User: How can a nanobody grip a surface where greasy strands and loops lie beside acidic side chains, covering the carbon without stranding the charges? The target is elongation factor 1-beta from a Candidatus Aenigmatarchaeota archaeon.

Target sequence: MGQATVIVTYKITPEGLEVDIEKLKKALQKFKPQKLEIEPIAFGLNAIKMVKVLPEIEGEADKLAAEIEKLPGVQTVDIIEMTRGL

Starting nanobody: QVQLVESGGGSVQAGGSLRLSCAASGNTENILAIGWFRQAPGKEREGVAALFPRSDSTYYADSVKGRFTVSLDNAKNTVYLQMNSLKPEDTALYYCAAIVRFGGGYRPSLGVILYWGQGTQVTVSA

Here is the predicted structure of the unmutated complex.
């Protein structure tokens, strides 16, 4: 009955240590993610893992990645996991 | 792919200086950060110093602040670690390491992973 969905996990890497990771995490809330988690990488750099449920529609996951890339301080956005939802 | 080759290790007396080099080659445009770890005998690897080329920010472990300086020569794709006022506690195997983006655009991708050089020994005698 309902819309087919996909569960997408993004890994968001900031430009460097000057990026306020908590401010970036707060900015990501506007996308209404299911989960945001700070994950250490190395050298004091942290990434954010963002889990978002999207309609299973071609291009939707990439469209969101492009919107995240526009946020100040974001260096890269990578889709590291995709699994089917309902 | 990214390859990292260290050089410049050696032996020096306490108070002395050494400069380590790490030449990066391959797809170096994918390097998000590059720097140095060290591992002393019987201890775990620890981050020492690193540079983030895009933002020009740097990282230093508290134990080396004010004594060590990381720098980058873009023309040679080479990162340097200038180590001054060396102490016996600085004795370790020093590894160049880089945070590298792997497979951007493909999904799922590996994302961002850490690459390692072979290590170069620094020995500081009292």
């Amino acid at each position: 009955m309902g819309q087919a969905t996909v569960i997408v996990t993004y890994k968001i890497t900031p430009e460097g240590l000057e990026v306020d990771i908590e401010k970036l995490k707060k900015a990501l809330q506007k996308f209404k993610p299911q989960k945001l988690e700070i994950e250490p990488i190395a050298f004091g750099l942290n990434a954010i893992k963002m889990v978002k449920v999207l309609p299973e529609i071609e291009g939707e996951a990439d469209k969101l990645a492009a919107e995240i890339e526009k946020l100040p301080g974001v260096q890269t956005v990578d889709i590291i996991e995709m699994t089917r939802g309902l | 792919q990214v390859q990292l080759v260290e050089s410049g290790g050696g032996s020096v007396q306490a108070g002395g200086s050494l400069r380590l080099s790490c030449a990066a080659s391959g797809n170096t445009e994918n390097i998000l950060a590059i720097g140095w770890f060290r591992q002393a005998p019987g201890k775990e690897r620890e981050g020492v110093a690193a540079l983030f080329p895009r933002s020009d920010s740097t990282y230093y472990a508290d134990s080396v602040k004010g004594r060590f300086t990381v720098s980058l020569d873009n023309a040679k794709n080479t990162v340097y670690l200038q180590m001054n006022s060396l102490k016996p506690e600085d004795t370790a195997l020093y590894y160049c390491a880089a945070i590298v983006r792997f497979g951007g655009g493909y999904r799922p991708s590996l994302g961002v992973i850490l690459y390692w050089g072979q290590g170069t020994q620094v020995t500081v005698s009292a």

Expert: It has to match both shape and polarity. All structures and binding outcomes here are computational estimates, and none has been measured. Numbering runs sequentially along each chain, without an antibody scheme. Mutations are always in the binder, and each variant is compared with the parent sequence, the best design so far.

User: In CDR3, R107 forms a salt bridge with target D62 and touches target I79. With R107Y, does the binder hold on any differently?

Expert: Not really; predicted binding is similar, so the parent stays. Tyrosine lies against target E81 and M82, perhaps offsetting the loss of the bridge and of binder S109's backbone hydrogen bond.

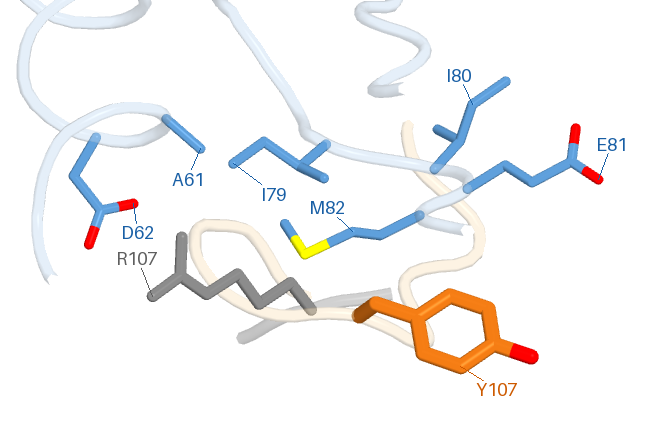
R107Y, with the old side chain gray, the new one orange, and target residues including D62, E81 and M82 blue. Only one of the repeated predictions is pictured each time, with dashes for its possible hydrogen bonds; the text follows the consensus of the predictions, so the two can differ.

User: F52 and Y59 share target L17 and F43, L114 touches target A42, and Y106 has no steady partner. Which way does F52W/Y59K/Y106L/L114Y move binding?

Expert: Sharply downward in the prediction. No reliable pose emerges, so disrupted aromatic packing is only a guess.

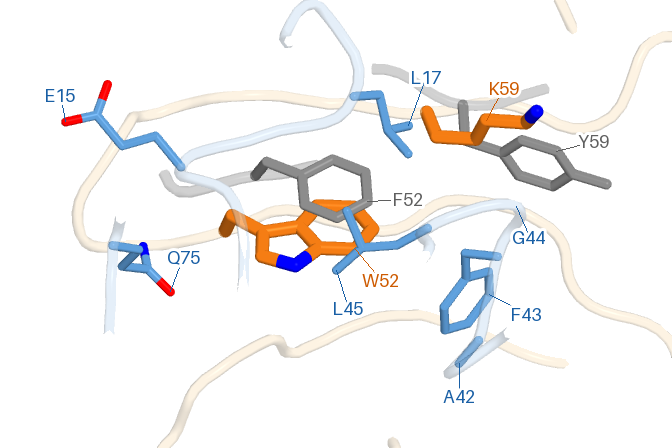
F52W/Y59K near target L17, F43 and L45.

User: P108 touches target I80, S109 pairs backbones with target I79, and V112 meets target I41. True or false: P108I/S109T/V112P costs binding.

Expert: False; it gains predicted binding and becomes the parent. I108 covers target I79 and I80, T109 keeps the backbone bond, and P112 meets target K11 and T13. More hydrophobic coverage and a stiffer loop may both contribute.

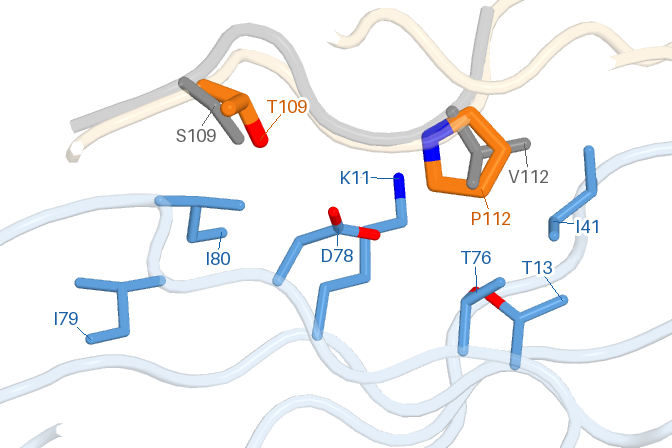
V112P/S109T near target K11, T13 and I79.

User: N30, in CDR1, has no steady target contact. Does N30L improve or worsen binding?

Expert: It improves predicted binding and is carried forward. Leucine has no steady partner either. Binder L32 gains contact with target T76 while binder R101 loses its bridge to target D78, which leaves the gain unexplained.

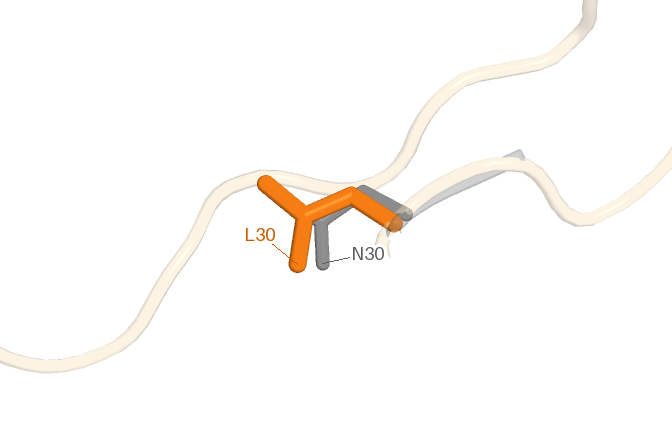
N30L, with no target residue close enough to draw.

User: F52 and S57 touch target L17, Y59 target F43, and R101 target T76. Does F52T/S57R/Y59F/R101Q change the hold?

Expert: Yes, the predicted hold is far weaker, with no dependable pose. Losing the F52 ring may matter, but these mutations cannot be separated.

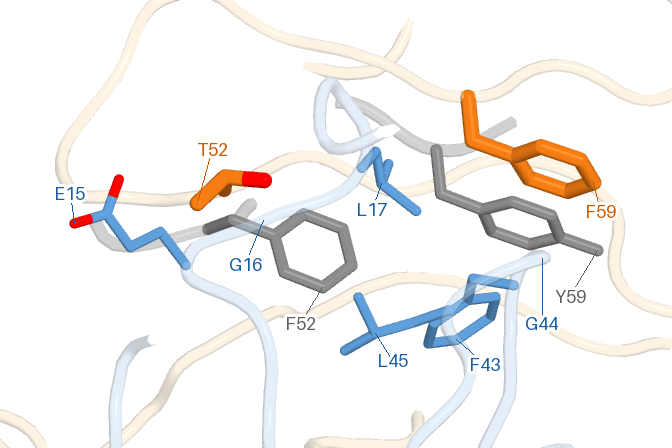
F52T/Y59F near target G16, L17 and F43.

User: F52 rests on target G16, L17 and L45, while S55 and S57 hydrogen-bond to target E18. Which direction does F52W/S55N/S57H take binding?

Expert: Steeply downward, as computed. H57 keeps a bond to target E18, but N55 only grazes target E15. W52 bonds to the backbone of target E15 and leaves target L17, suggesting that the new bond cannot replace the lost fit.

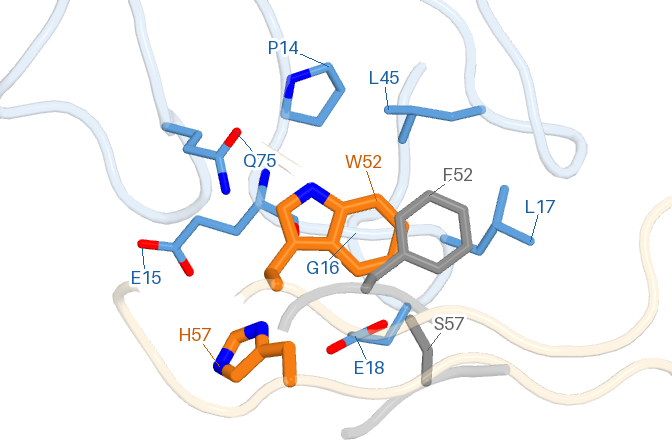
F52W/S57H near target E15, L17 and E18.

User: L32 touches target Q75 and T76, S57 target L17 and E18, T109 target I79, and L114 target A42. True or false: L32Y/S57Y/T109F/L114I costs binding.

Expert: True, much of the predicted binding is lost. Three added rings might crowd the interface, but the pose is too uncertain to tell.

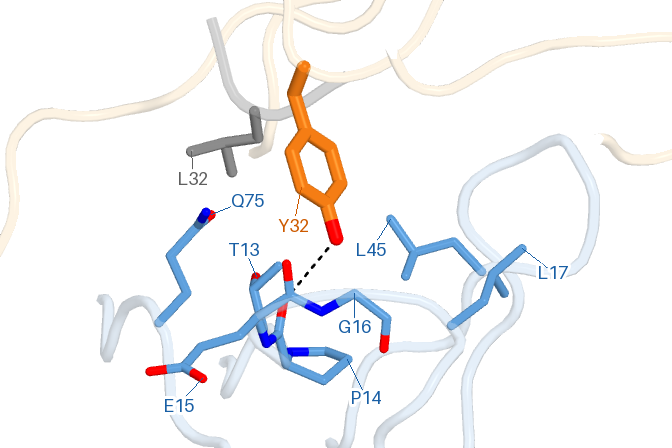
L32Y near target T13, E15 and Q75.

User: R54, in CDR2, leans on target Q75. Is R54K better or worse?

Expert: Neither; it looks neutral in the prediction and is not kept. Lysine makes the same contact, plausibly because it is also long and flexible.

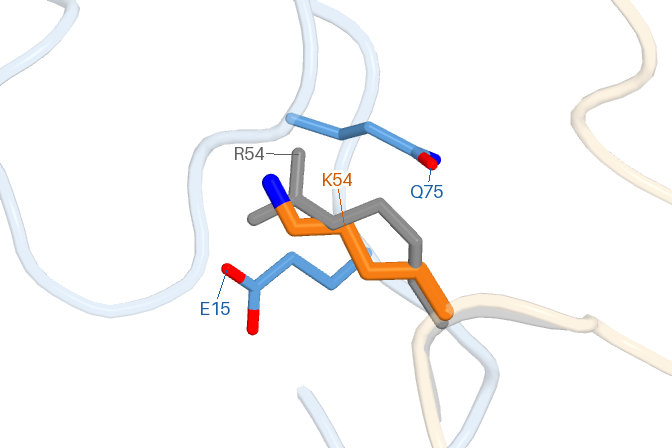
R54K near target E15 and Q75.

User: L32 touches target Q75 and T76, and R54 target Q75, while F102 and I113 lack steady partners. Does L32I/R54K/F102P/I113Q hold differently?

Expert: Yes, it is predicted to hold better and becomes the parent. I32 keeps target Q75, K54 forms a salt bridge with target E15, and P102 reaches target D78. Charge pairing and loop rigidity may help, though R54K alone looks neutral.

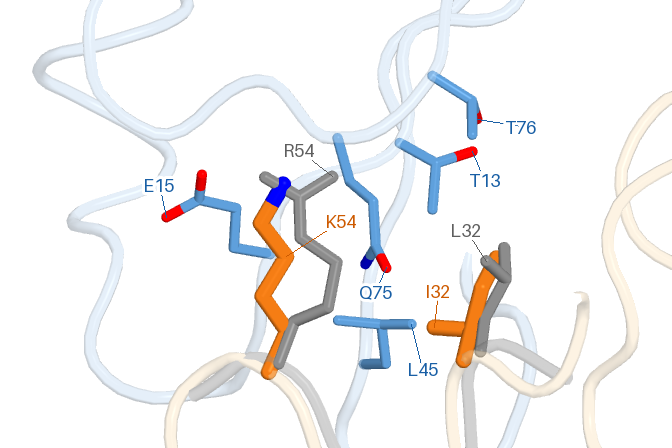
L32I/R54K near target E15, Q75 and T76.

User: A50 sits against target F43, which A33 and A97 graze, and I108 covers target I79 and I80. Where does A33I/A50W/A97I/I108Y send binding?

Expert: Far downward in the model. Y108 makes backbone bonds, and all three alanine replacements reach target F43, but binder F52 loses that ring. The added bulk probably displaces existing packing.

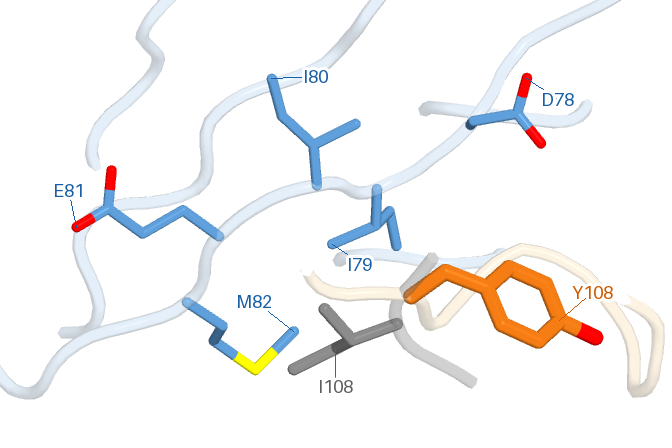
I108Y near target I79 and I80.

User: G35 skims target F43, A50 touches it, and P102 meets target D78. True or false: G35W/A50V/P102R costs binding.

Expert: True, the predicted loss is large. W35 contacts target A42, F43 and L45, but binder F52 and Y59 lose target F43, V50 makes little contact, and R102 has no steady partner. Filling the space beside position 35 may dislodge the target loop.

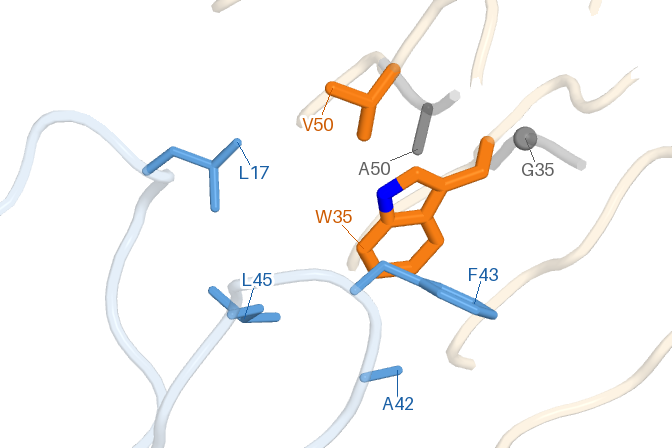
G35W/A50V near target L17, A42 and F43.

User: L114, in CDR3, rests on target A42. Does L114F help or hurt?

Expert: It hurts predicted binding. The ring adds target I41, but binder F37 and I99 lose target A42, and binder K54 loses its salt bridge. Leucine seems to leave its neighbors more room.

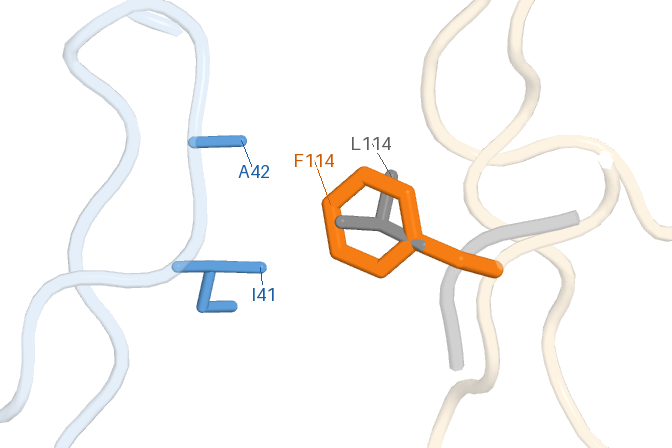
L114F near target I41 and A42.

User: I99, also in CDR3, nestles against target I41, A42 and F43. Does I99D alter the hold?

Expert: Yes, the predicted hold falls drastically, leaving no trustworthy pose. Aspartate would probably have to shed water against a nonpolar patch that offers its charge no partner.

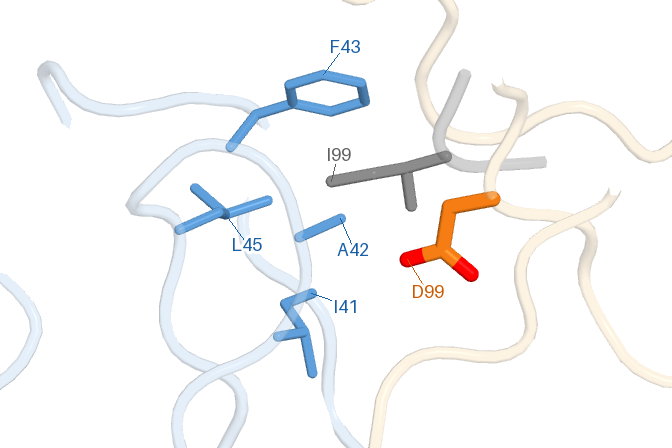
I99D near target I41, A42 and F43.

User: A50 and Y59 contact target F43, and G111 brushes target K11, D78 and I80. Which way does A50K/Y59L/G111Y go?

Expert: Predicted binding drops steeply, and the placement is uncertain. Buried charge, a lost ring and crowding are all possible causes.

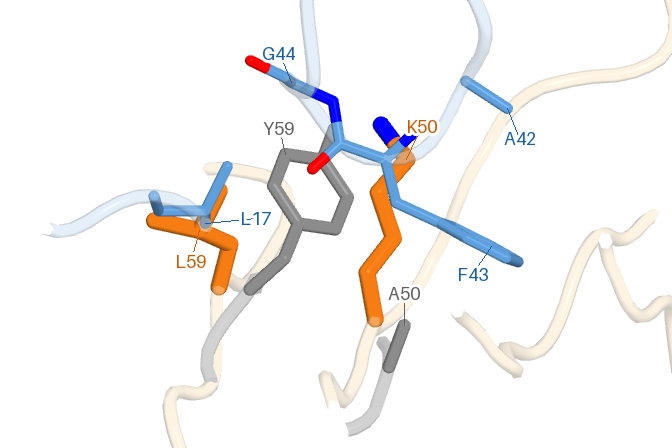
Y59L/A50K, laid onto the parent's pose, near target L17 and F43.

User: I99 spans target I41, A42 and F43. True or false: I99W costs binding.

Expert: True, heavily so in the prediction. Tryptophan keeps only target I41, and binder F37 and L114 lose target A42. This position apparently needs the right shape as well as hydrophobicity.

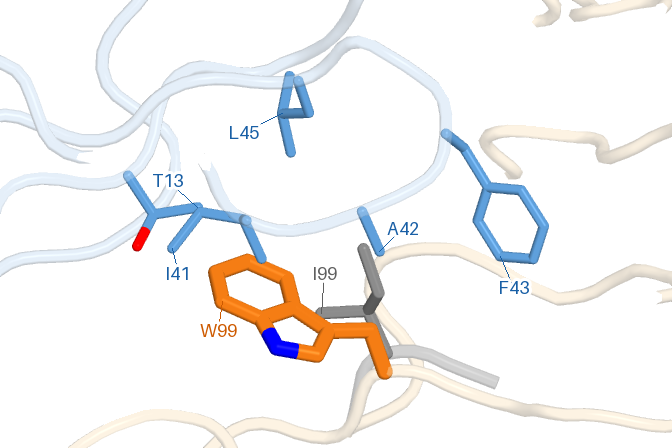
I99W near target I41, A42 and F43.

User: I32 touches target Q75, G35 grazes target F43, I99 spans target I41 to F43, and R107 pairs with target D62. Does I32L/G35R/I99L/R107H improve or worsen binding?

Expert: It worsens predicted binding. L32 adds target T13 and R35 reaches target F43, but binder A50, F52 and L99 lose that ring, and H107 lacks the salt bridge. Either loss could contribute.

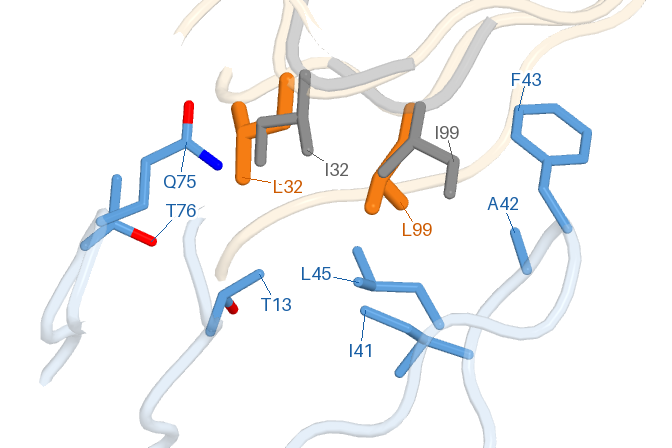
I99L/I32L near target I41, F43 and Q75.

User: G35, F52 and Y59 border target F43, and S57 bonds to the backbone of target L17. Does G35M/F52Y/S57G/Y59F hold any differently?

Expert: Yes, far more weakly, as modelled. M35 and F59 touch target F43, while Y52 and binder I99 lose it and G57 gives up the backbone bond. Bulk at position 35 may again be disruptive.

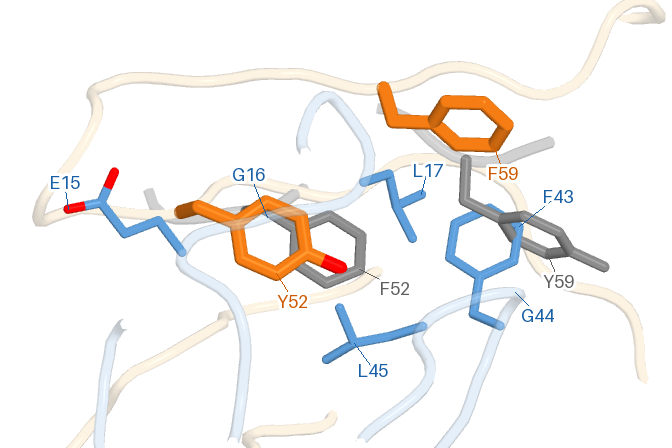
F52Y/Y59F near target L17, F43 and L45.

User: P53 has no steady partner, T58 brushes target L17, R101 touches target T76, and T109 bonds to target I79. In which direction does P53K/T58L/R101A/T109S shift binding?

Expert: There is no clear predicted shift, so the parent stays. K53 and L58 remain peripheral, and A101 only skims target T76. S109 keeps the bond, presumably because it uses the backbone.

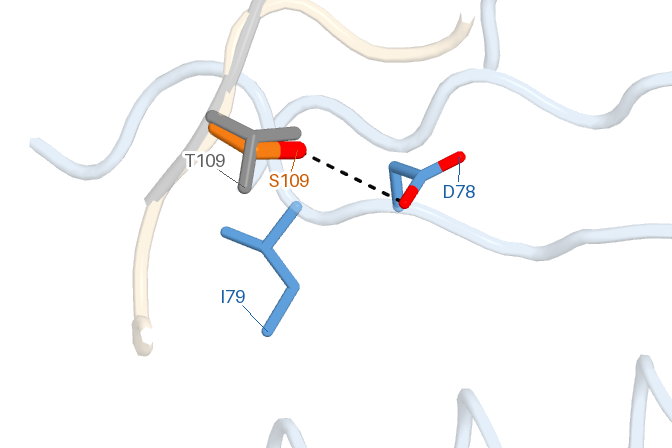
T109S near target D78 and I79.

User: F52 covers target G16, L17, F43 and L45, Y59 target F43 and G44, and P112 target T13. True or false: F52T/Y59Q/P112V costs binding.

Expert: True, a great deal of predicted binding goes. T52 merely brushes target E15, Q59 meets target L17, and V112 returns to target I41. Removing both rings from around target F43 is the likely cause.

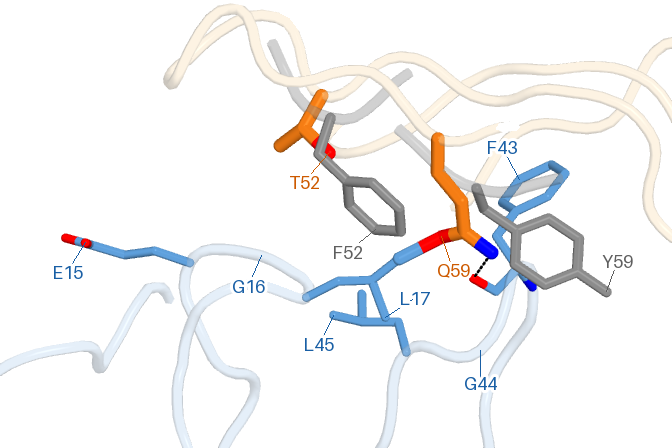
F52T/Y59Q near target L17, F43 and L45.

User: Which design comes out best, and what does this target want?

Expert: The best carries N30L/L32I/R54K/F102P/P108I/S109T/V112P/I113Q. It has a confidently modelled interface and far better predicted binding than the start.

Its sequence is: QVQLVESGGGSVQAGGSLRLSCAASGNTELIIAIGWFRQAPGKEREGVAALFPKSDSTYYADSVKGRFTVSLDNAKNTVYLQMNSLKPEDTALYYCAAIVRPGGGYRITLGPQLYWGQGTQVTVSA

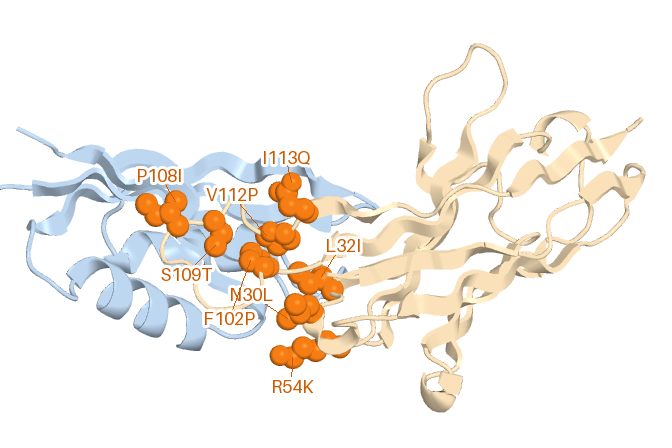
The final complex, with the target pale blue, the binder pale orange and the mutated side chains as orange spheres.

The predictions favor a fitted hydrophobic cradle around target I41, A42 and F43, built from binder rings F37, F52 and Y59, aliphatic I99 and L114, and small residues at 35 and 50. Single mutations support the choices at 99 and 114. The others rest on combined mutations or, for F37, on contacts alone.

Around that cradle, they favor binder I108 on target I79 and I80, threonine or serine at 109 pairing with the target backbone, and prolines at 102 and 112, though none is tested alone. Binder S57 bonds to the backbone of target L17, and binder K54 and R107 meet acidic target E15 and D62, although R107 appears replaceable.

They disfavor a negative charge at 99, large rings at 99 or 114, and combinations that replace F52 or crowd positions 35 and 50. Here, a bigger side chain often gains its contacts at its neighbors' expense.